Engineer: The target is a DUF1488 domain-containing protein from Shewanellaceae, and the binder is a nanobody facing a mostly helical site on it.

Target sequence: MYSFGVVMNQSIIFIDDIEWAEQEQAVTLKAQLQGMLIPCKITLSKLNEIYQLSITTEKEALELAEHKRFDLENIFEELIEKEAMDEQGVVLFS

Starting nanobody: EVQLVESGGGLVQPGGSLRLSCAASRFRFSLYNMYWVRQAPGKGLEWVSEILAFNGGTKYPDSVKGRFTISRDNAKNTLYLQMNSLRPEDTAVYYCAAIFVATKLNYETLEFDYRGQGTLVTVSS

What does the site offer?

Analyst: It mixes hydrophobic target residues, including Ile50, Ile75, Leu79 and Phe93, with charged ones such as Glu77, Glu78, Glu81 and Lys82. Numbering runs sequentially along each chain, without an antibody scheme. Every structure and binding effect we discuss is computed, with none measured.

Engineer: Each design is compared with the parent, the best design so far. In the binder's CDR3, Ala102 rests against target Phe93. What does p.Ala102Tyr do?

Analyst: It is predicted to diminish binding greatly, and no reliable bound arrangement emerges. A phenol ring probably needs more room than this position offers. The starting design remains the parent.

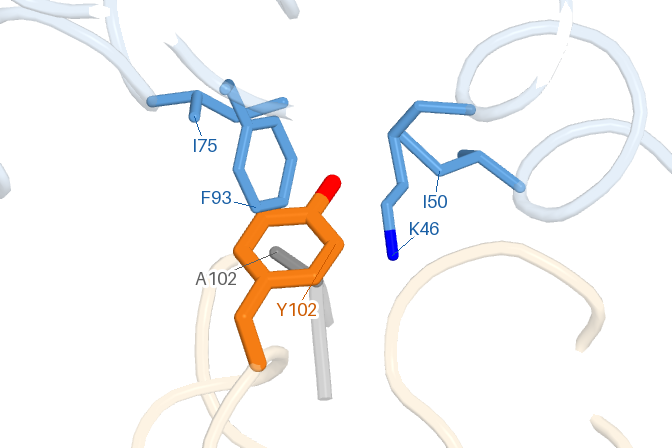
The p.Ala102Tyr mutation, with the old side chain gray, the new one orange, and target Lys46, Ile50, Ile75 and Phe93 blue. Only one of the repeated predictions is pictured each time, with dashes for its possible hydrogen bonds; a bond that most other predictions lack is treated as absent in the text.

Engineer: Leu31 in CDR1 lies against target Asn74 and Ile75. How about p.Leu31Ala?

Analyst: That design is predicted to bind more weakly, and its placement is uncertain. A methyl group likely cannot reach the surface that leucine covers, so leucine stays.

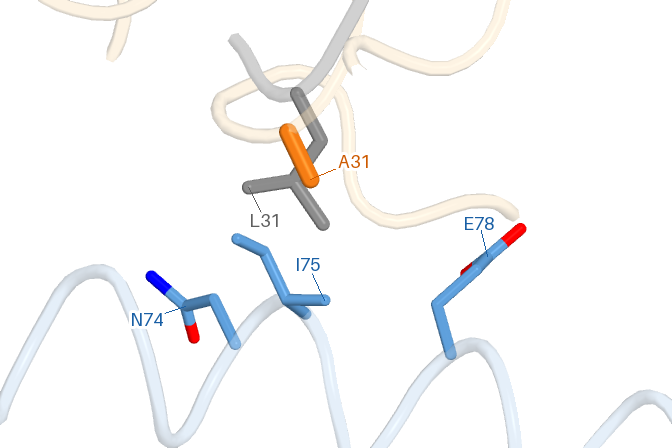
The p.Leu31Ala mutation beside target Asn74, Ile75 and Glu78.

Engineer: Phe54 in CDR2 contacts target Ile50, Tyr51, Asp71 and Ile75. What follows from p.Phe54Asn?

Analyst: A large predicted loss, with no dependable model of the complex. A small polar amide is presumably a poor substitute for a ring lying among mostly hydrophobic side chains.

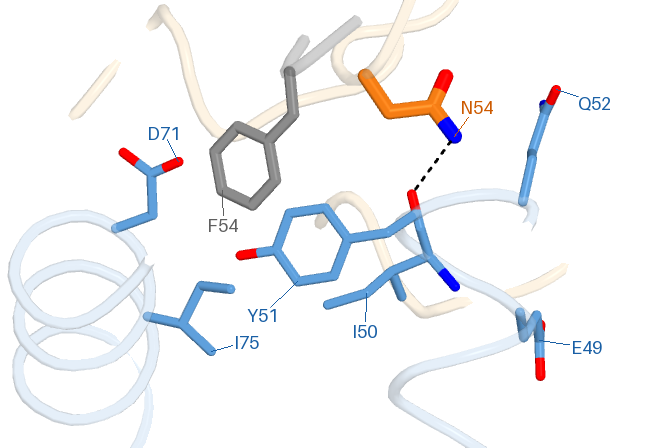
The p.Phe54Asn mutation with target Ile50, Tyr51, Asp71 and Ile75.

Engineer: Lys104 in CDR3 only grazes target Glu49. What happens when p.Lys104Glu reverses its charge?

Analyst: Predicted binding is essentially unchanged, and the parent stays. The glutamate makes no lasting target contact, which suggests that charge here matters little.

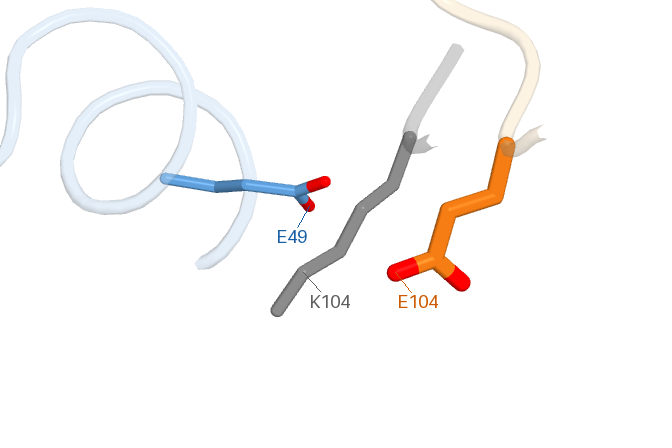
The p.Lys104Glu mutation near target Glu49.

Engineer: Arg28 in CDR1 forms salt bridges with target Glu77, Glu78 and Glu81. What about p.Arg28Asn?

Analyst: This is expected to be a weaker binder, and it cannot be placed with confidence. Asparagine is short and neutral, so it probably gives up the attraction to that acidic cluster.

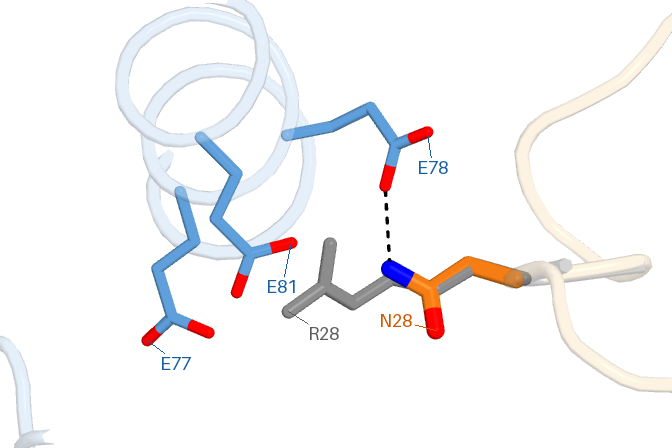
The p.Arg28Asn mutation with target Glu77, Glu78 and Glu81.

Engineer: Back at binder Ala102, next to target Phe93, how does p.Ala102Gly fare?

Analyst: It is predicted to boost binding greatly, and this design becomes the parent. The Gly102 backbone hydrogen-bonds to target Lys46. Elsewhere, binder Arg28 and Leu31 gain packing against target Glu78, and binder Phe100 reaches target Phe93. Removing the methyl may let the loop, and the surrounding interface, settle closer.

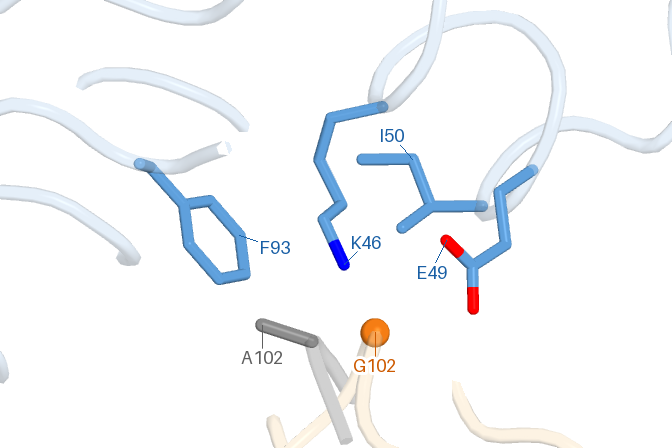
The p.Ala102Gly mutation among target Lys46, Glu49, Ile50 and Phe93.

Engineer: Binder Arg28 now lies along target Glu78 as well as making its salt bridges. What does p.Arg28Phe do?

Analyst: The design is predicted to bind far more weakly, with no clear bound position. Phenylalanine supplies bulk without positive charge, which likely leaves the target's carboxylates unpartnered.

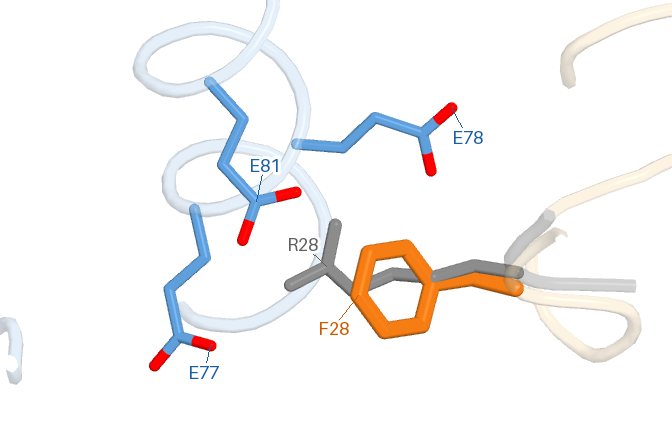
The p.Arg28Phe mutation beside target Glu77, Glu78 and Glu81.

Engineer: And p.Phe54Val, replacing the binder ring that meets target Ile50, Tyr51, Asp71 and Ile75?

Analyst: That is predicted to diminish binding sharply. Valine only brushes target Ile50 and Tyr51, and the nanobody shifts. Together with the asparagine result, this suggests that the position needs the ring's reach and breadth, beyond hydrophobicity alone.

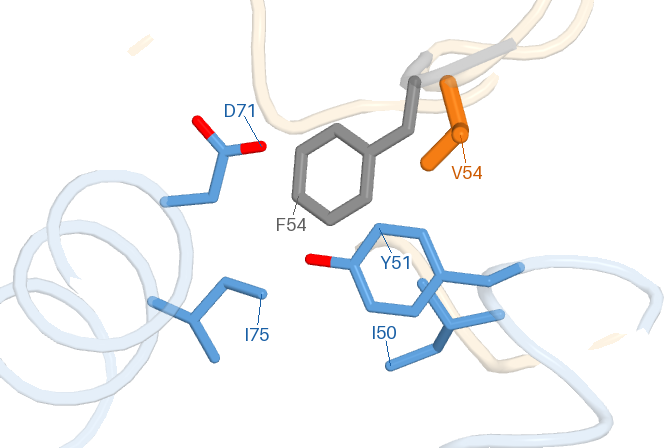
The p.Phe54Val mutation with target Ile50, Tyr51, Asp71 and Ile75.

Engineer: Binder Lys104 still has just a glancing contact with target Glu49. What comes of p.Lys104Pro?

Analyst: A predicted gain, which is carried forward. Proline sits against target Glu49. Its compact ring may fit that surface while restricting the backbone to a suitable loop shape.

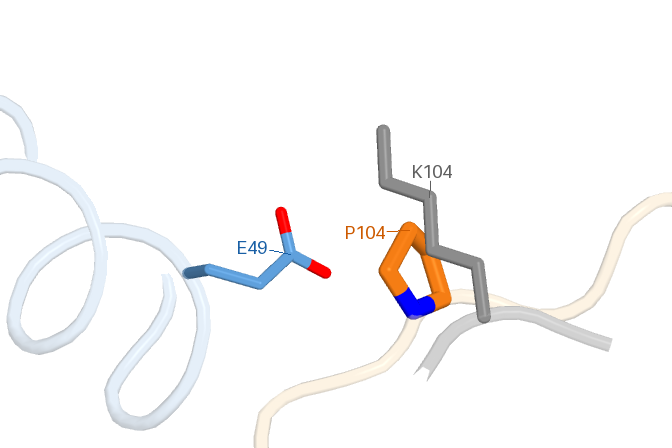
The p.Lys104Pro mutation near target Glu49.

Engineer: Phe100 in CDR3 touches target Ile75, Glu78, Leu79 and Phe93. How does p.Phe100Lys compare?

Analyst: It is expected to be a much weaker binder, and its docking is unresolved. Although target Glu78 is close, the patch is mainly hydrophobic, and burying a charge there is probably costly.

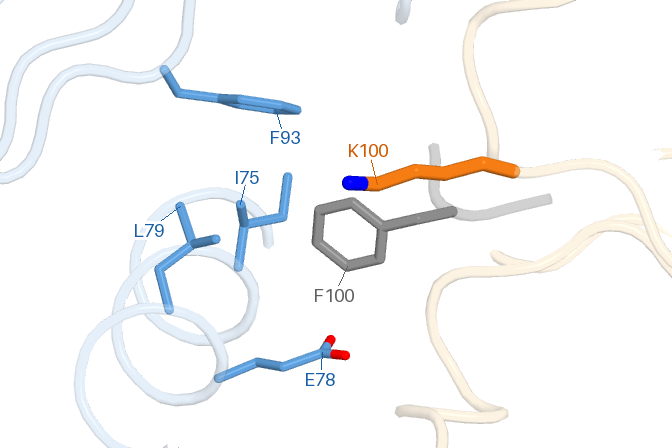
The p.Phe100Lys mutation among target Ile75, Glu78, Leu79 and Phe93.

Engineer: Binder Gly102 has its backbone hydrogen bond to target Lys46. What if p.Gly102Ala restores the methyl in this parent?

Analyst: The predicted loss is large. Alanine keeps the hydrogen bond and adds contact with target Lys46 and Ile50, so the contacts do not explain it. Glycine may permit a backbone shape or close approach that alanine hinders.

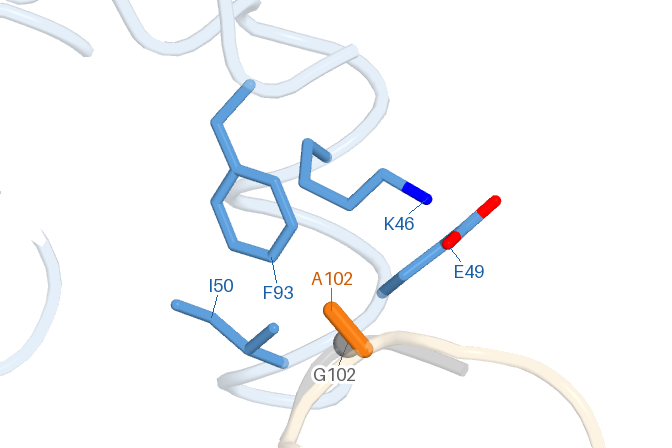
The p.Gly102Ala mutation with target Lys46, Glu49, Ile50 and Phe93.

Engineer: Binder Arg28 rests on target Glu77 and Glu78 and pairs with both and with Glu81. What about p.Arg28Lys?

Analyst: Predicted binding is about level, so arginine stays. Lysine retains packing against target Glu78 and salt bridges to Glu78 and Glu81, but loses Glu77. A long, positive side chain seems to be the main requirement.

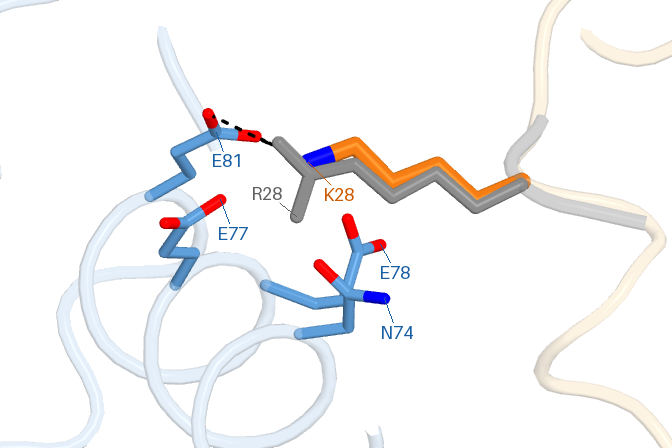
The p.Arg28Lys mutation beside target Asn74, Glu77, Glu78 and Glu81.

Engineer: Binder Pro104 sits against target Glu49. What is the effect of p.Pro104Leu?

Analyst: The design is predicted to bind more weakly. Leucine hardly reaches that glutamate, much like the earlier lysine. Proline's advantage therefore seems to come from shape or rigidity more than from being nonpolar.

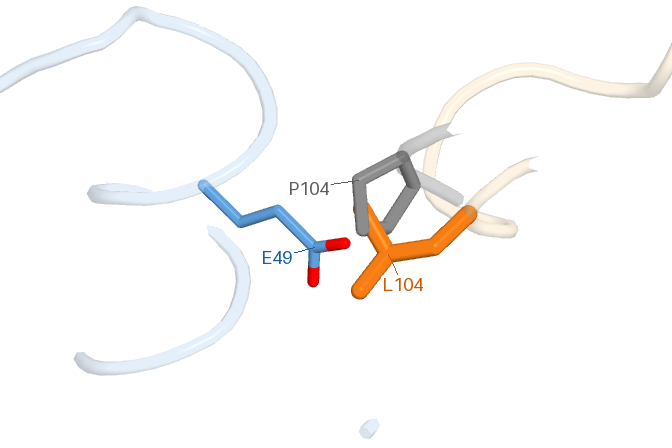
The p.Pro104Leu mutation near target Glu49.

Engineer: Gly57 in CDR2 has no consistent contact with the target. How does p.Gly57Ile fare?

Analyst: This design is predicted to bind more tightly and becomes the parent. Isoleucine meets Gln52 in a target loop, probably adding buried surface where glycine has no side chain to offer.

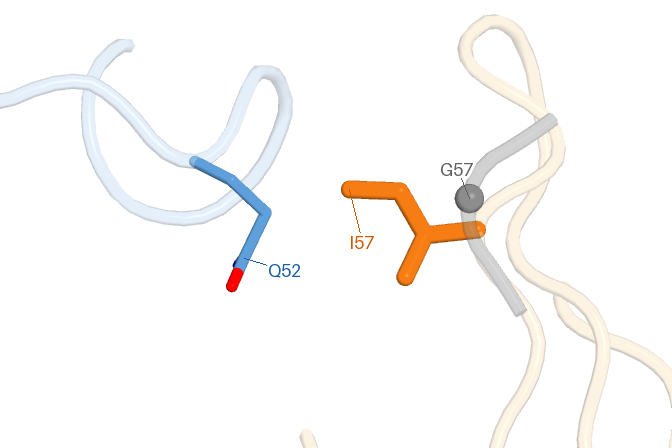
The p.Gly57Ile mutation beside target Gln52.

Engineer: What about p.Gly102Val, at the binder glycine whose backbone bonds to target Lys46?

Analyst: It is predicted to diminish binding greatly. Valine touches target Phe93, but the Lys46 bond disappears. Binder Arg28 loses a hydrogen bond to the target's Asn74 backbone and its packing against Glu77, while binder Leu31 loses target Glu78. The branched side chain may wedge the surfaces apart, with effects reaching CDR1.

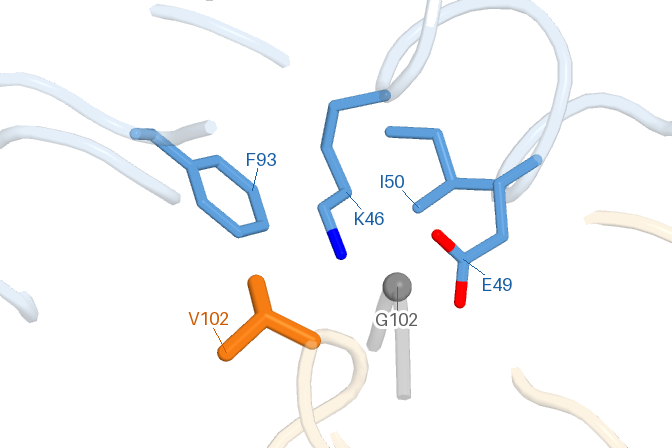
The p.Gly102Val mutation among target Lys46, Glu49, Ile50 and Phe93.

Engineer: In the parent, Arg28 has that bond to target Asn74 alongside its glutamate contacts. What does p.Arg28Lys do in this background?

Analyst: Again there is no appreciable predicted change, and the parent stands. Lysine holds target Glu78 and Glu81 while giving up Asn74 and Glu77, suggesting that arginine's extra contacts add little.

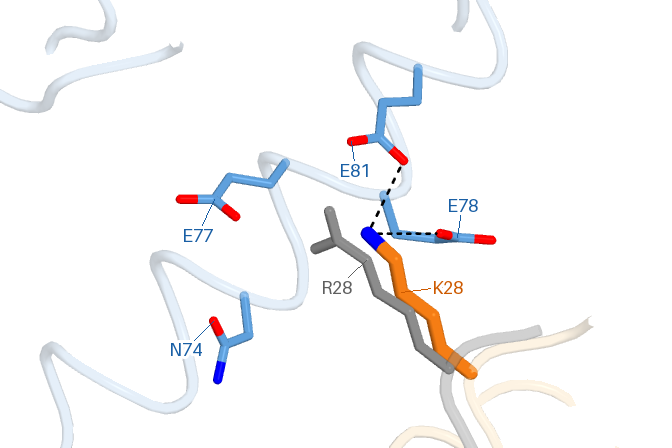
The p.Arg28Lys mutation with target Asn74, Glu77, Glu78 and Glu81.

Engineer: Asn55 in CDR2 skims target Ile50, Tyr51 and Gln52. What follows from p.Asn55Thr?

Analyst: It is expected to be a stronger binder, and the mutation is kept. Threonine settles against target Tyr51. Its methyl-bearing branch may suit the aromatic surface better than an amide does.

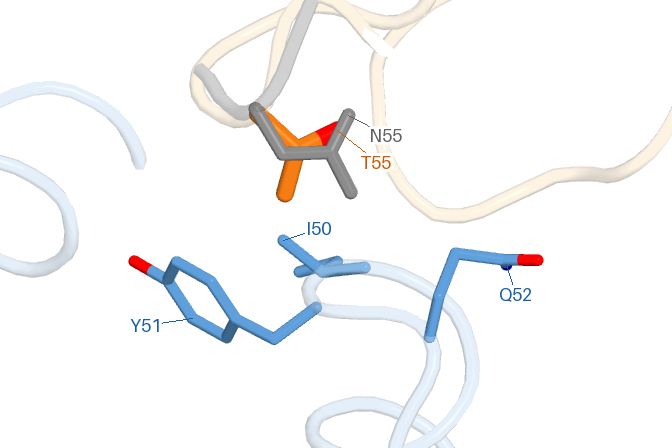
The p.Asn55Thr mutation near target Ile50, Tyr51 and Gln52.

Engineer: Binder Phe100 spans target Ile75, Glu78, Leu79 and Phe93. How about p.Phe100Met?

Analyst: That brings a predicted loss. Methionine keeps target Glu78 and Leu79 but misses Ile75 and Phe93. A flexible nonpolar chain appears more tolerable than lysine, yet covers less of the patch than the ring.

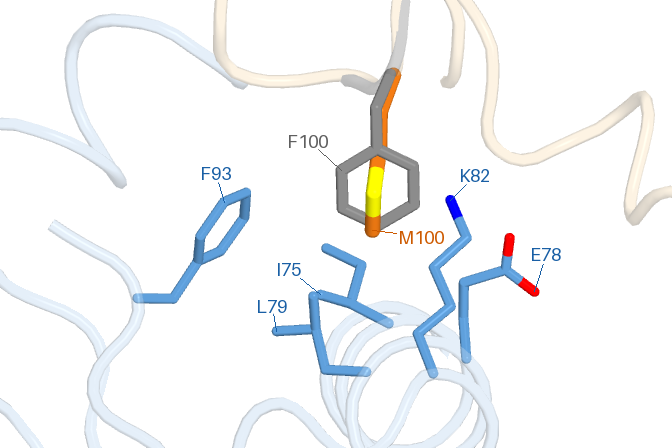
The p.Phe100Met mutation with target Ile75, Glu78, Leu79, Lys82 and Phe93.

Engineer: Binder Leu31 contacts target Asn74, Ile75 and Glu78. What does p.Leu31Arg do?

Analyst: The design is predicted to bind far more weakly, with no trustworthy placement. Despite the nearby acids, this position probably needs a nonpolar fit against target Ile75, for which arginine is too long and polar and alanine too small.

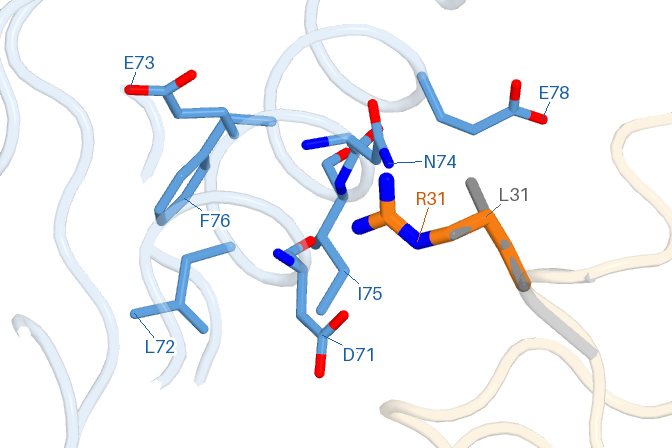
The p.Leu31Arg variant laid onto the parent's pose, with target Asp71, Asn74, Ile75 and Glu78.

Engineer: Which design is best overall?

Analyst: The one carrying p.Asn55Thr/p.Gly57Ile/p.Ala102Gly/p.Lys104Pro. It is predicted to bind far more tightly than the start, and its interface is modelled with confidence.

Final nanobody: EVQLVESGGGLVQPGGSLRLSCAASRFRFSLYNMYWVRQAPGKGLEWVSEILAFTGITKYPDSVKGRFTISRDNAKNTLYLQMNSLRPEDTAVYYCAAIFVGTPLNYETLEFDYRGQGTLVTVSS

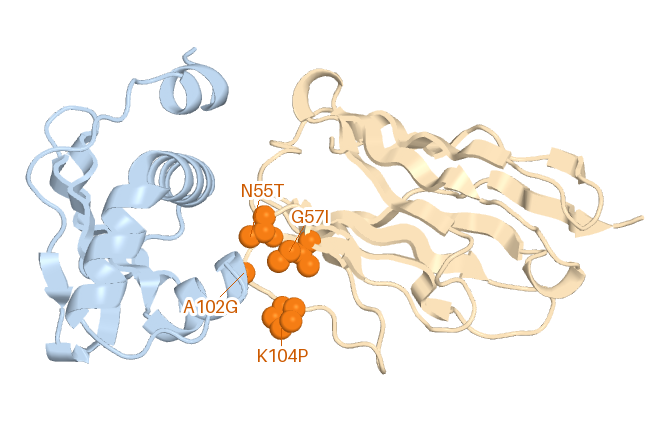
The whole final complex, with the target pale blue, the binder pale orange, and side chains that differ from the start as orange spheres.

Engineer: What does this target want from a binder?

Analyst: The predictions favor a hydrophobic center, with binder Leu31, Phe54, Phe100 and Val101 gathered around target Ile75. Phe54 extends to target Ile50 and Tyr51, and Phe100 to target Leu79 and Phe93. Beside this center, they favor arginine or lysine at binder position 28, facing the target's glutamates. Binder Tyr32 hydrogen-bonds to target Lys82, though no design tests its importance or that of Val101.

In CDR3, they strongly favor glycine at 102, with its backbone bonded to target Lys46, and prefer proline at 104 against target Glu49. In CDR2, Thr55 and Ile57 add packing against target Tyr51 and Gln52, respectively.

They disfavor giving up either phenylalanine ring, shortening Leu31, putting positive charge at 31 or 100, removing it from 28, and adding even a methyl at 102.